# Editing a nanobody against TOM20

The target is TOM20, a receptor on the outer mitochondrial membrane that recognizes proteins destined for import. Its site is a largely helical surface where hydrophobic side chains lie among glutamines and glutamates.

Target sequence: MIGLPDLKDVEAVQKFFLEEVQLGEELLARGDYEKGVDHLSNAVSVCGQPQQLLQVLQQTLPHPVFQMLIQRLPAVRQRFLAGMTAQNLVEDDVE

Starting nanobody: EVQLLESGGGLVQPGGSLRLSCAASGRTFGIAATGWFRQAPGKGREFVATIIGSDGKTYYGDSVKGRFTISRDNSKNTAYLQMNSLRAEDTAVYYCAASTRVFLLKEFDSIYNYWGQGTQVTVSS

Folding the sequences together gives this model.
């Protein structure tokens, strides 16, 4: 899943956040922990209060699932950064 | 849309009790959960309690368990927060919040769609 919202659009980011939380929780309920954690990691990566969200997730999720999420966060952040860099690289090439 | 209006705040002595009310109006049939958050001066917003509309299950923040009770009167579209054994650290603005879906993240404020304006509770000798 690569559909990044327009990061300048506050409403788009908020909609993406809620959709990713909803999908993540539905997938966890079905036992698809890998995909569920991926969606929750997306939600954390766009959240304006990531430390507070991680505290709530730690209290809410089973410990093994929370550890999966913590292990996935660096890769998710790197994908977000790579998407942002690709946009900027187009501007650098205009020369 | 849903509008939420808190009432029942005030000044109370330590050990005392207050009951807060949250009256909902508008498209209230879409409310899936109603909760309370509080914010003390200089602090972040803290989860207090939530009640799930479909099954009546209740959830509480650790700091208020055993002292606070959330309840709901569906005939009045009103949720209540009964606060007993009040302490100085309970002093805060209390906000009613409502969501249109039930999330596991019920303690995180950003999953709540609708918010009241807040009511002040002050616990002071």
């Amino acid at each position: 899943m690569i559909g990044l919202p327009d990061l300048k659009d506050v409403e788009a980011v908020q909609k993406f956040f809620l959709e990713e939380v909803q999908l993540g929780e539905e997938l966890l309920a079905r036992g698809d922990y890998e995909k569920g954690v991926d969606h929750l990691s997306n939600a954390v990566s766009v959240c304006g209060q990531p430390q507070q969200l991680l505290q709530v997730l730690q209290q809410t999720l089973p410990h093994p699932v929370f550890q999966m999420l913590i292990q996935r966060l660096p890769a998710v952040r790197q994908r977000f950064l790579a998407g942002m860099t690709a946009q900027n690289l187009v501007e650098d090439d205009v020369e | 849309e849903v509008q939420l209006l808190e009432s029942g705040g005030g000044l109370v002595q330590p050990g005392g009790s207050l009951r807060l009310s949250c009256a909902a109006s508008g498209r209230t049939f879409g409310i899936a959960a109603t909760g309370w958050f509080r914010q003390a001066p200089g602090k972040g917003r803290e989860f207090v309690a939530t009640i799930i509309g479909s099954d009546g299950k209740t959830y509480y923040g650790d700091s208020v368990k055993g002292r606070f009770t959330i309840s709901r009167d569906n005939s009045k579209n009103t949720a209540y927060l009964q606060m007993n054994s009040l302490r100085a650290e309970d002093t805060a603005v209390y906000y009613c919040a409502a969501s249109t879906r039930v999330f596991l993240l019920k303690e995180f404020d950003s999953i709540y769609n609708y918010w009241g304006q807040g009511t002040q509770v002050t616990v002071s000798s």

Numbering runs sequentially along each chain, with no antibody scheme. The structures and binding effects here may be plausible, but all are computed and none is measured.

The nanobody first meets the target through its CDR3 loop, where every edit falls. Binder R101, F103 and L104 lie along target Q22, E25 and E26, while binder L105 and F108 cover a hydrophobic patch formed by target F17, V21, L53, V56 and L57. Each design is made from, and compared with, the best so far, called the template.

## F103T

What happens when F103 becomes threonine? The edit is expected to hurt. The phenylalanine lies across target V21, Q22 and E25, and without it the model cannot place the binder reliably. A small polar side chain probably covers too little of this helix.

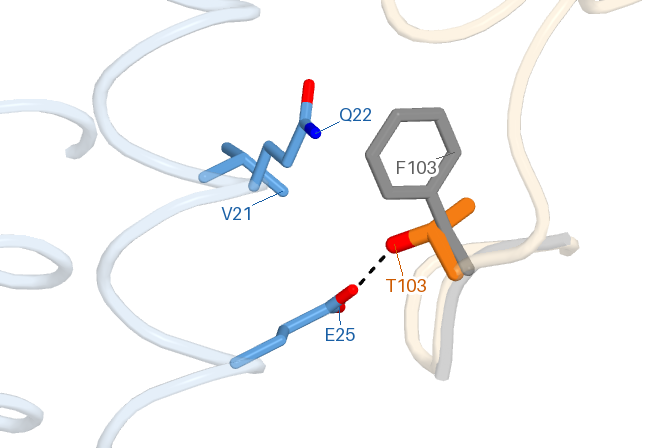
F103T beside target V21, Q22 and E25, with the old side chain gray, the new one orange and target residues blue. Dashes in these pictures mark polar contacts in a single prediction; the text follows the consensus of the predictions, so the two can differ.

## E107K/D109P

How does the loop fare with lysine and proline replacing two acids? The modelled interface improves, and this design becomes the template. Both positions stay peripheral: 107 shifts from grazing target Q59 to V56, and 109 from Q49 to Q52. Binder framework residue R45 gains a backbone hydrogen bond with target Q52. Less negative charge near an acidic target could help, as could a stiffer loop, but the edits cannot be credited separately.

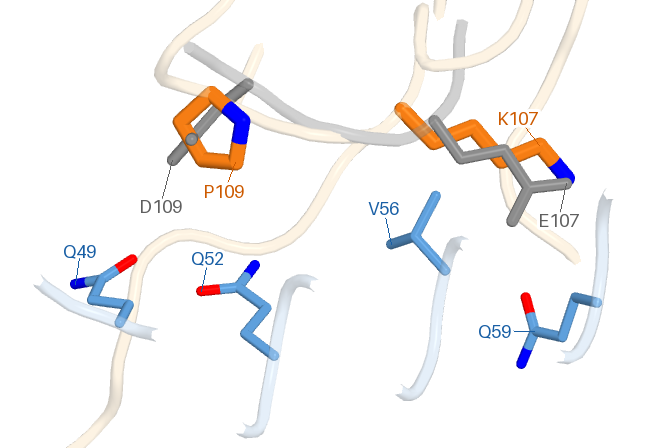
E107K/D109P with target Q49, Q52, V56 and Q59.

## R101T

Can threonine stand in for R101? This design is a far poorer predicted binder. The template's arginine rests against target Q22 and hydrogen-bonds to it, whereas the variant has no dependable pose. Threonine may be too short to reach.

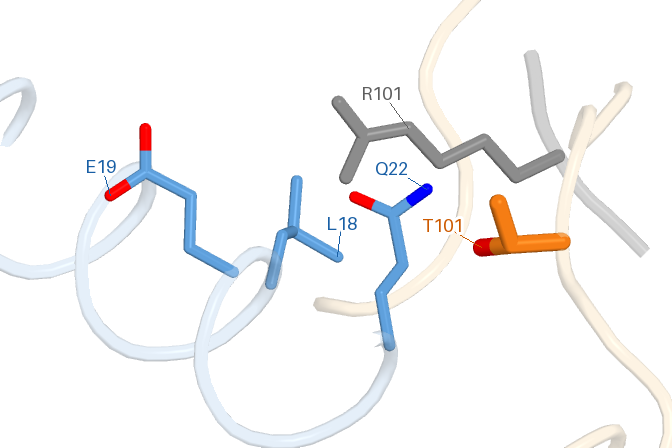
R101T near target L18, E19 and Q22.

## F103D/F108L

What if two phenylalanines become aspartate and leucine? Binding is much less likely, by the model, which settles on no clear arrangement. F103 covers target L18, V21, Q22 and E25, and F108 spans target F17, C47, Q52, L53 and V56. Both rings go, and an acid arrives near E25, so either edit could be responsible.

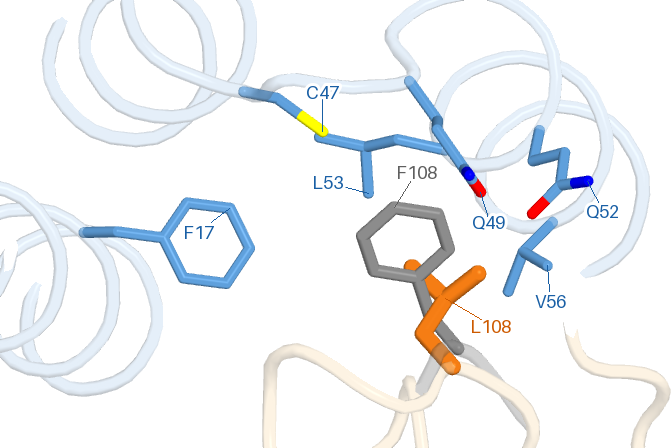
F108L among target F17, C47, Q52, L53 and V56.

## K107R/F108W

Do a different cation and a larger ring suit the loop? They are expected to hurt badly, leaving the binder's placement uncertain. K107 only brushes target V56, while F108 fits between target F17 and L53. Crowding by tryptophan is a reasonable guess, though the arginine may contribute.

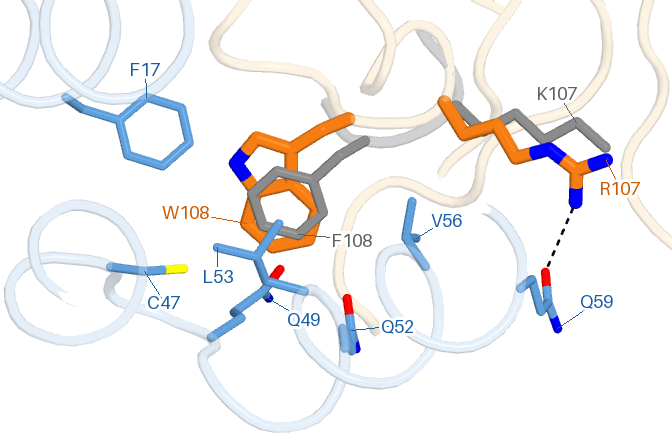
K107R/F108W with target F17, L53, V56 and Q59.

## I111E

What does glutamate do at position 111? The design is expected to be a much weaker binder. I111 leans on target F17, and no trustworthy pose survives its replacement. A charge is probably costly beside that aromatic ring.

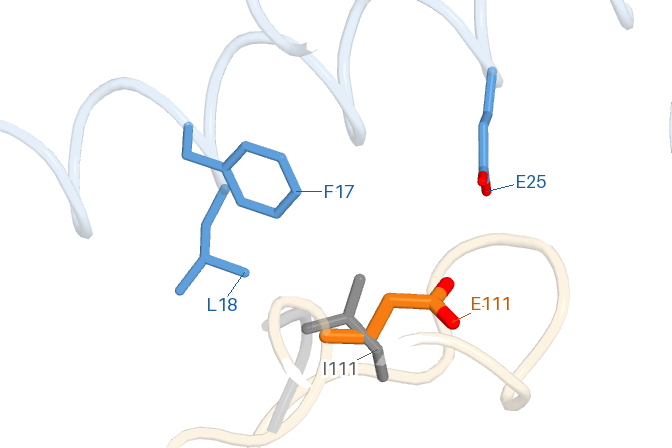
I111E laid onto the template's pose, near target F17, L18 and E25.

## F103V/L104A

Can these neighbors be smaller and still hydrophobic? The modelled interface deteriorates sharply, and docking becomes uncertain. In the template both touch target E25, which also hydrogen-bonds to the backbone of L104. Alanine keeps that backbone group, so lost side-chain coverage at either position is the likelier cause.

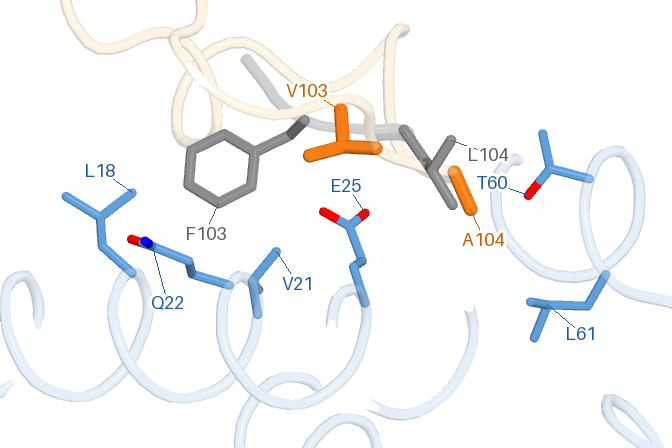
F103V/L104A with target L18, V21, Q22, E25 and T60.

## L104T/P109S

How do two small hydroxyl side chains compare? They make a far poorer predicted binder, with no well-defined pose. L104 lies against target E25, and P109 skims target Q52. Threonine branches close to the backbone and could disturb the bond to E25, while serine could loosen the loop.

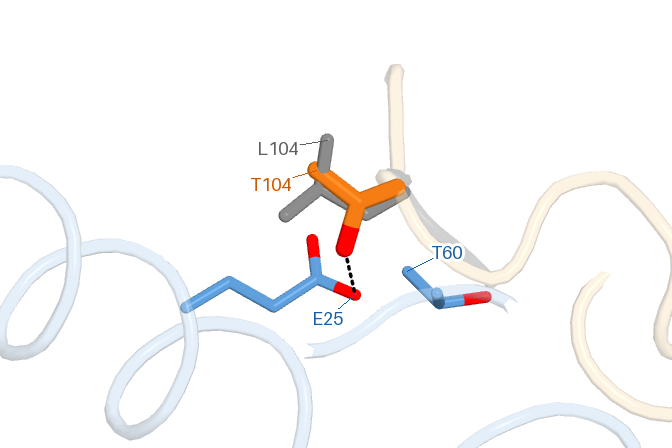
L104T beside target E25 and T60.

## L104R/F108I

What follows from arginine at 104 and isoleucine at 108? The pair is expected to hurt. R104 keeps leucine's contact and backbone bond with target E25, but I108 reaches only target L53 and V56, giving up F17, C47 and Q52. Binder L105 gains target T60 yet loses V21 and L53, and binder R101 no longer rests against target Q22. The shrunken footprint points toward F108I, without isolating it.

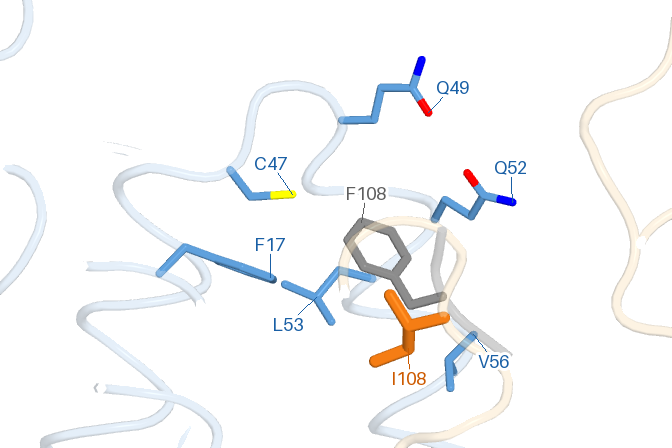
F108I among target F17, C47, Q52, L53 and V56.

## F103I/S110Q

Will isoleucine and glutamine serve here? By the model, this design is far less likely to bind and cannot be positioned with assurance. Isoleucine lacks the flat ring that F103 spreads over the target helix. S110 sits against target F17 and makes a backbone hydrogen bond with Q14, and there may be little room for glutamine.

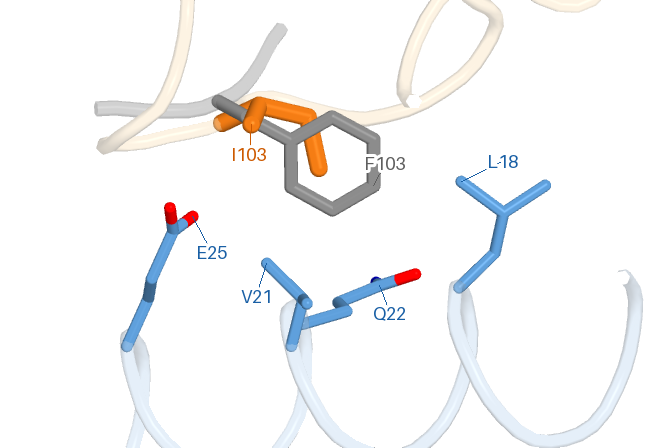
F103I over target L18, V21, Q22 and E25.

## L105I/F108L

What about two swaps that stay hydrophobic? The design is expected to be a weaker binder. I105 keeps its backbone bond to target E25 but loses L53, and L108 retains only target Q52 and L53. Binder I111 picks up target L18, while the R45 bond to target Q52 and the S110 contact with target F17 disappear. Shape seems to matter as well as hydrophobicity.

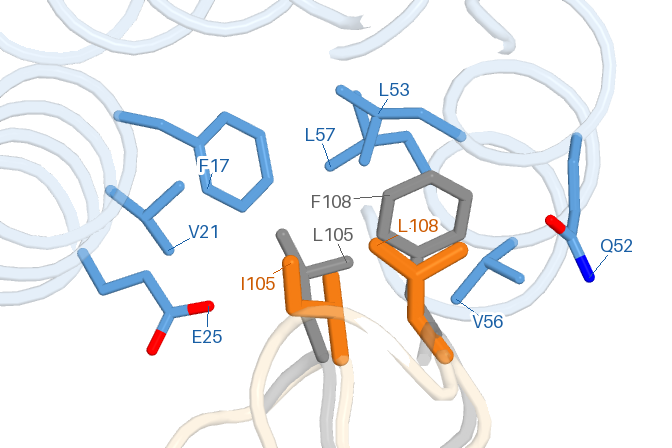
L105I/F108L with target F17, V21, E25, Q52, L53, V56 and L57.

## L104K

How does lysine fare at 104? It is expected to help, and the edit joins the template. Like leucine, it lies against target E25 and keeps the backbone hydrogen bond, and binder L105 now reaches target T60. A long, positive side chain plausibly suits this acidic neighborhood, although no salt bridge appears. Arginine may have had a similar benefit, masked by F108I.

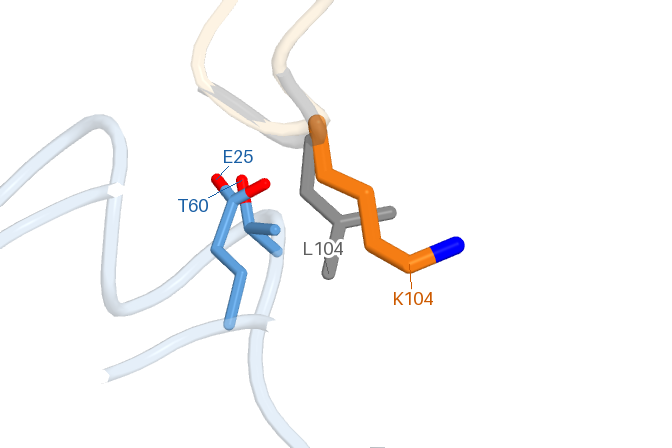
L104K beside target E25 and T60.

## I111R/Y112F

What if 111 gains a charge and 112 loses its hydroxyl? The modelled interface deteriorates greatly, with no credible pose left. I111 now only grazes target F17 and L18, and Y112 target Q14, so the contacts explain little. As with I111E, a charge at 111 may upset the loop.

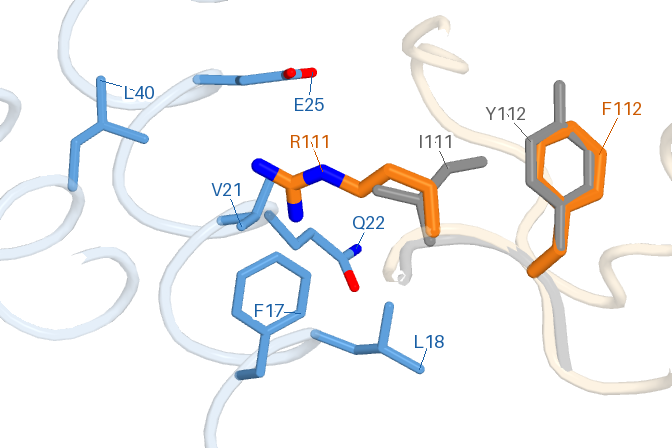
I111R/Y112F laid onto the template's pose, near target F17, L18, V21 and Q22.

## R101S

Is serine enough at 101? The edit is expected to hurt severely, and the model finds no convincing way to dock the binder. Like threonine, serine can form hydrogen bonds but probably lacks arginine's reach to target Q22, as well as its charge.

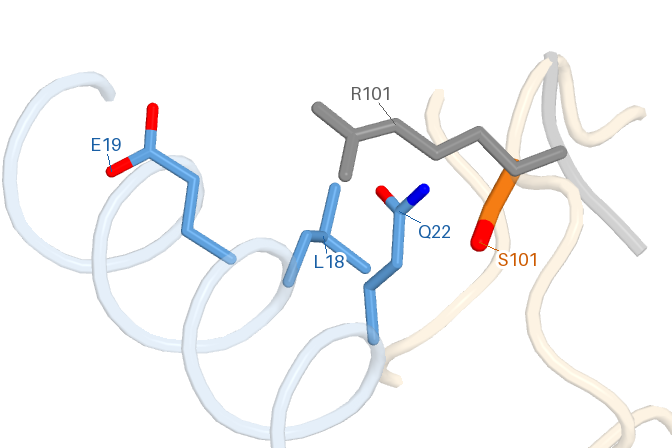
R101S laid onto the template's pose, near target L18, E19 and Q22.

## L105W/N113V

How do tryptophan at 105 and valine at 113 perform? The result is a much poorer predicted binder whose position is unresolved. L105 nestles among target V21, L53, V56, L57 and T60, where tryptophan may not fit. N113 hardly meets target L18, but its edit could also matter.

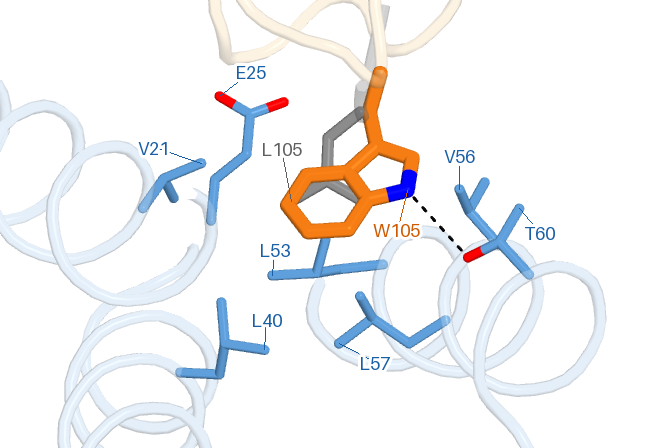
L105W among target V21, E25, L53, V56, L57 and T60.

## F108K/S110M

What do lysine and methionine bring? Binding becomes far less likely, by the model, and no firm pose emerges. Lysine puts a charge where F108 covers the hydrophobic patch, and methionine adds bulk where S110 meets target Q14 and F17. Either could be disruptive.

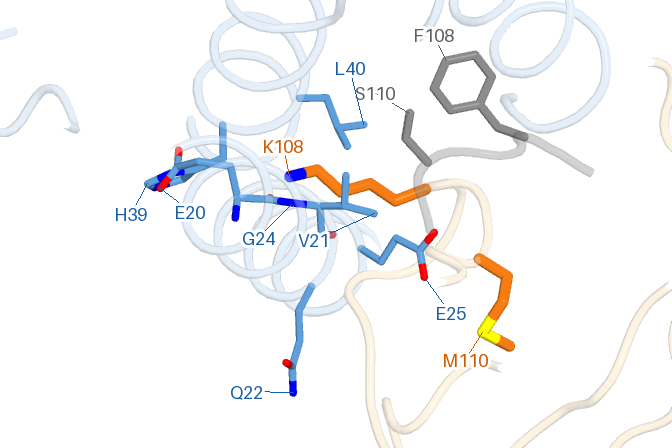
F108K/S110M laid onto the template's pose, with target V21, Q22, E25 and L40.

## K107H/N113V

Does histidine at 107 go well with valine at 113? The design is expected to be a far weaker binder. H107 still contacts target V56, V113 still skims target L18, and binder L105 loses target T60. Such small contact changes do not account for so large a drop.

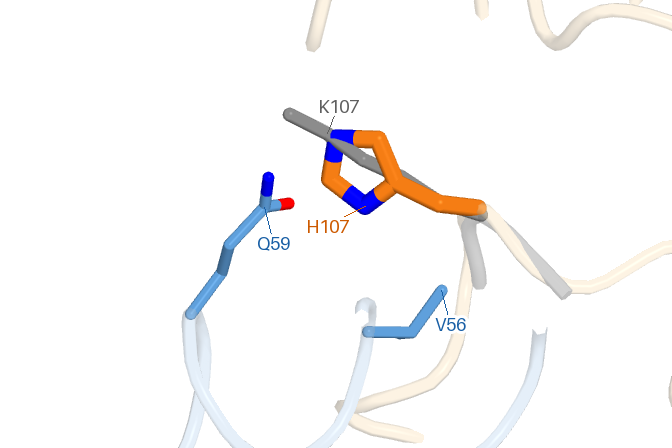
K107H beside target V56 and Q59.

## S110G/N113E

What comes of glycine at 110 and glutamate at 113? The modelled interface improves greatly, making this design the template. G110 gives up serine's backbone bond with target Q14 and only brushes F17 and L18, while E113 settles against target L18. Binder F108 adds target Q49, though L105 loses target L53 and R101 keeps its bond to target Q22 with less packing. Glycine may let the loop seat differently, but neither edit is tested alone.

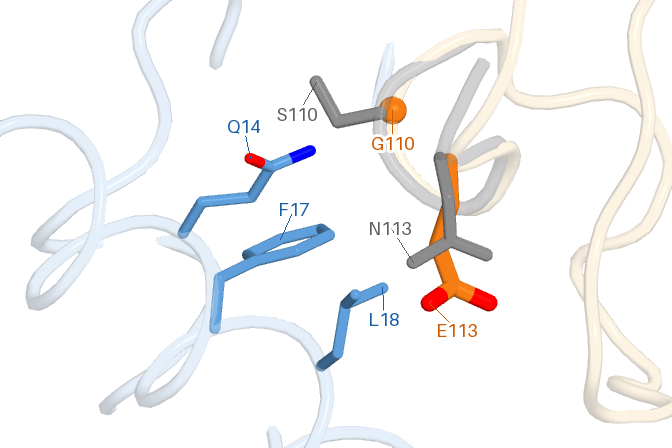
S110G/N113E with target Q14, F17 and L18.

## R101Y/Y112S

Can 101 take a tyrosine while 112 gives one up? These edits are expected to hurt greatly, leaving the pose in doubt. R101 contacts target L18 and hydrogen-bonds to Q22, whereas Y112 merely grazes target Q14. Losing the arginine fits the earlier results at 101, although Y112 might also support the loop.

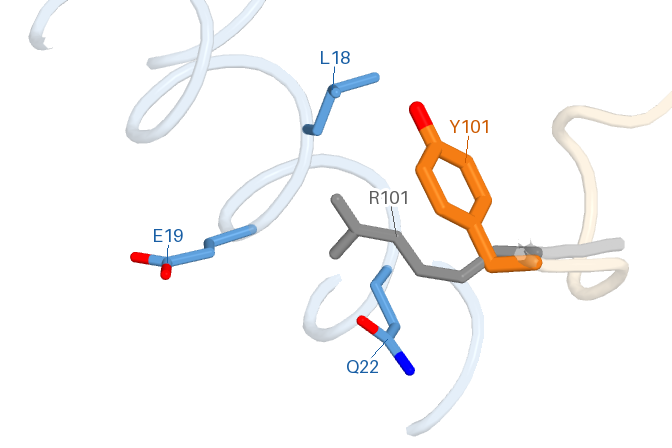
R101Y laid onto the template's pose, near target L18, E19 and Q22.

## The resulting design and its interface

The best design carries L104K/E107K/D109P/S110G/N113E. It is a far better predicted binder than the start, and its interface is modelled with confidence.

Final sequence: EVQLLESGGGLVQPGGSLRLSCAASGRTFGIAATGWFRQAPGKGREFVATIIGSDGKTYYGDSVKGRFTISRDNSKNTAYLQMNSLRAEDTAVYYCAASTRVFKLKKFPGIYEYWGQGTQVTVSS

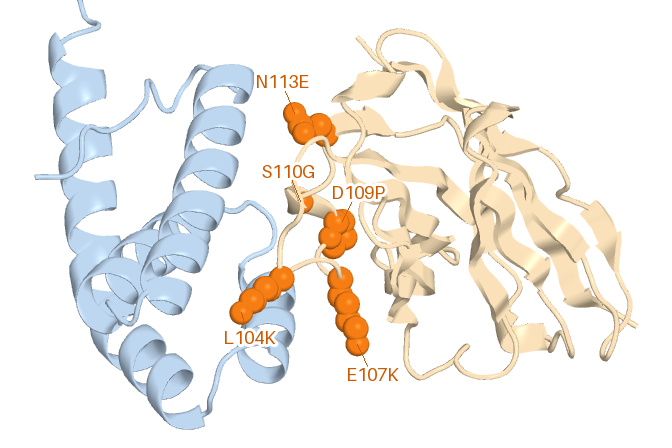
The final complex, with the target pale blue, the binder pale orange and side chains that differ from the start as orange spheres.

The predictions favor a CDR3 that covers the target's hydrophobic patch with closely fitting side chains. Binder F103 lies across target L18, V21, Q22 and E25, binder L105 sits among target V21, V56, L57 and T60, and binder F108 spans target F17, C47, Q49, Q52, L53 and V56. Every design replacing one of these three fares worse, though only F103T is tested alone.

Around this core, they favor a long arginine at 101 for target Q22, lysine at 104 beside target E25, and backbone hydrogen bonds from 104 and 105 to that glutamate. K107 with P109, and G110 with E113, are supported as pairs. The models argue against short polar side chains at 101 or 103 and a charge at 111, and more tentatively against resizing 105 or 108 or adding bulk at 110.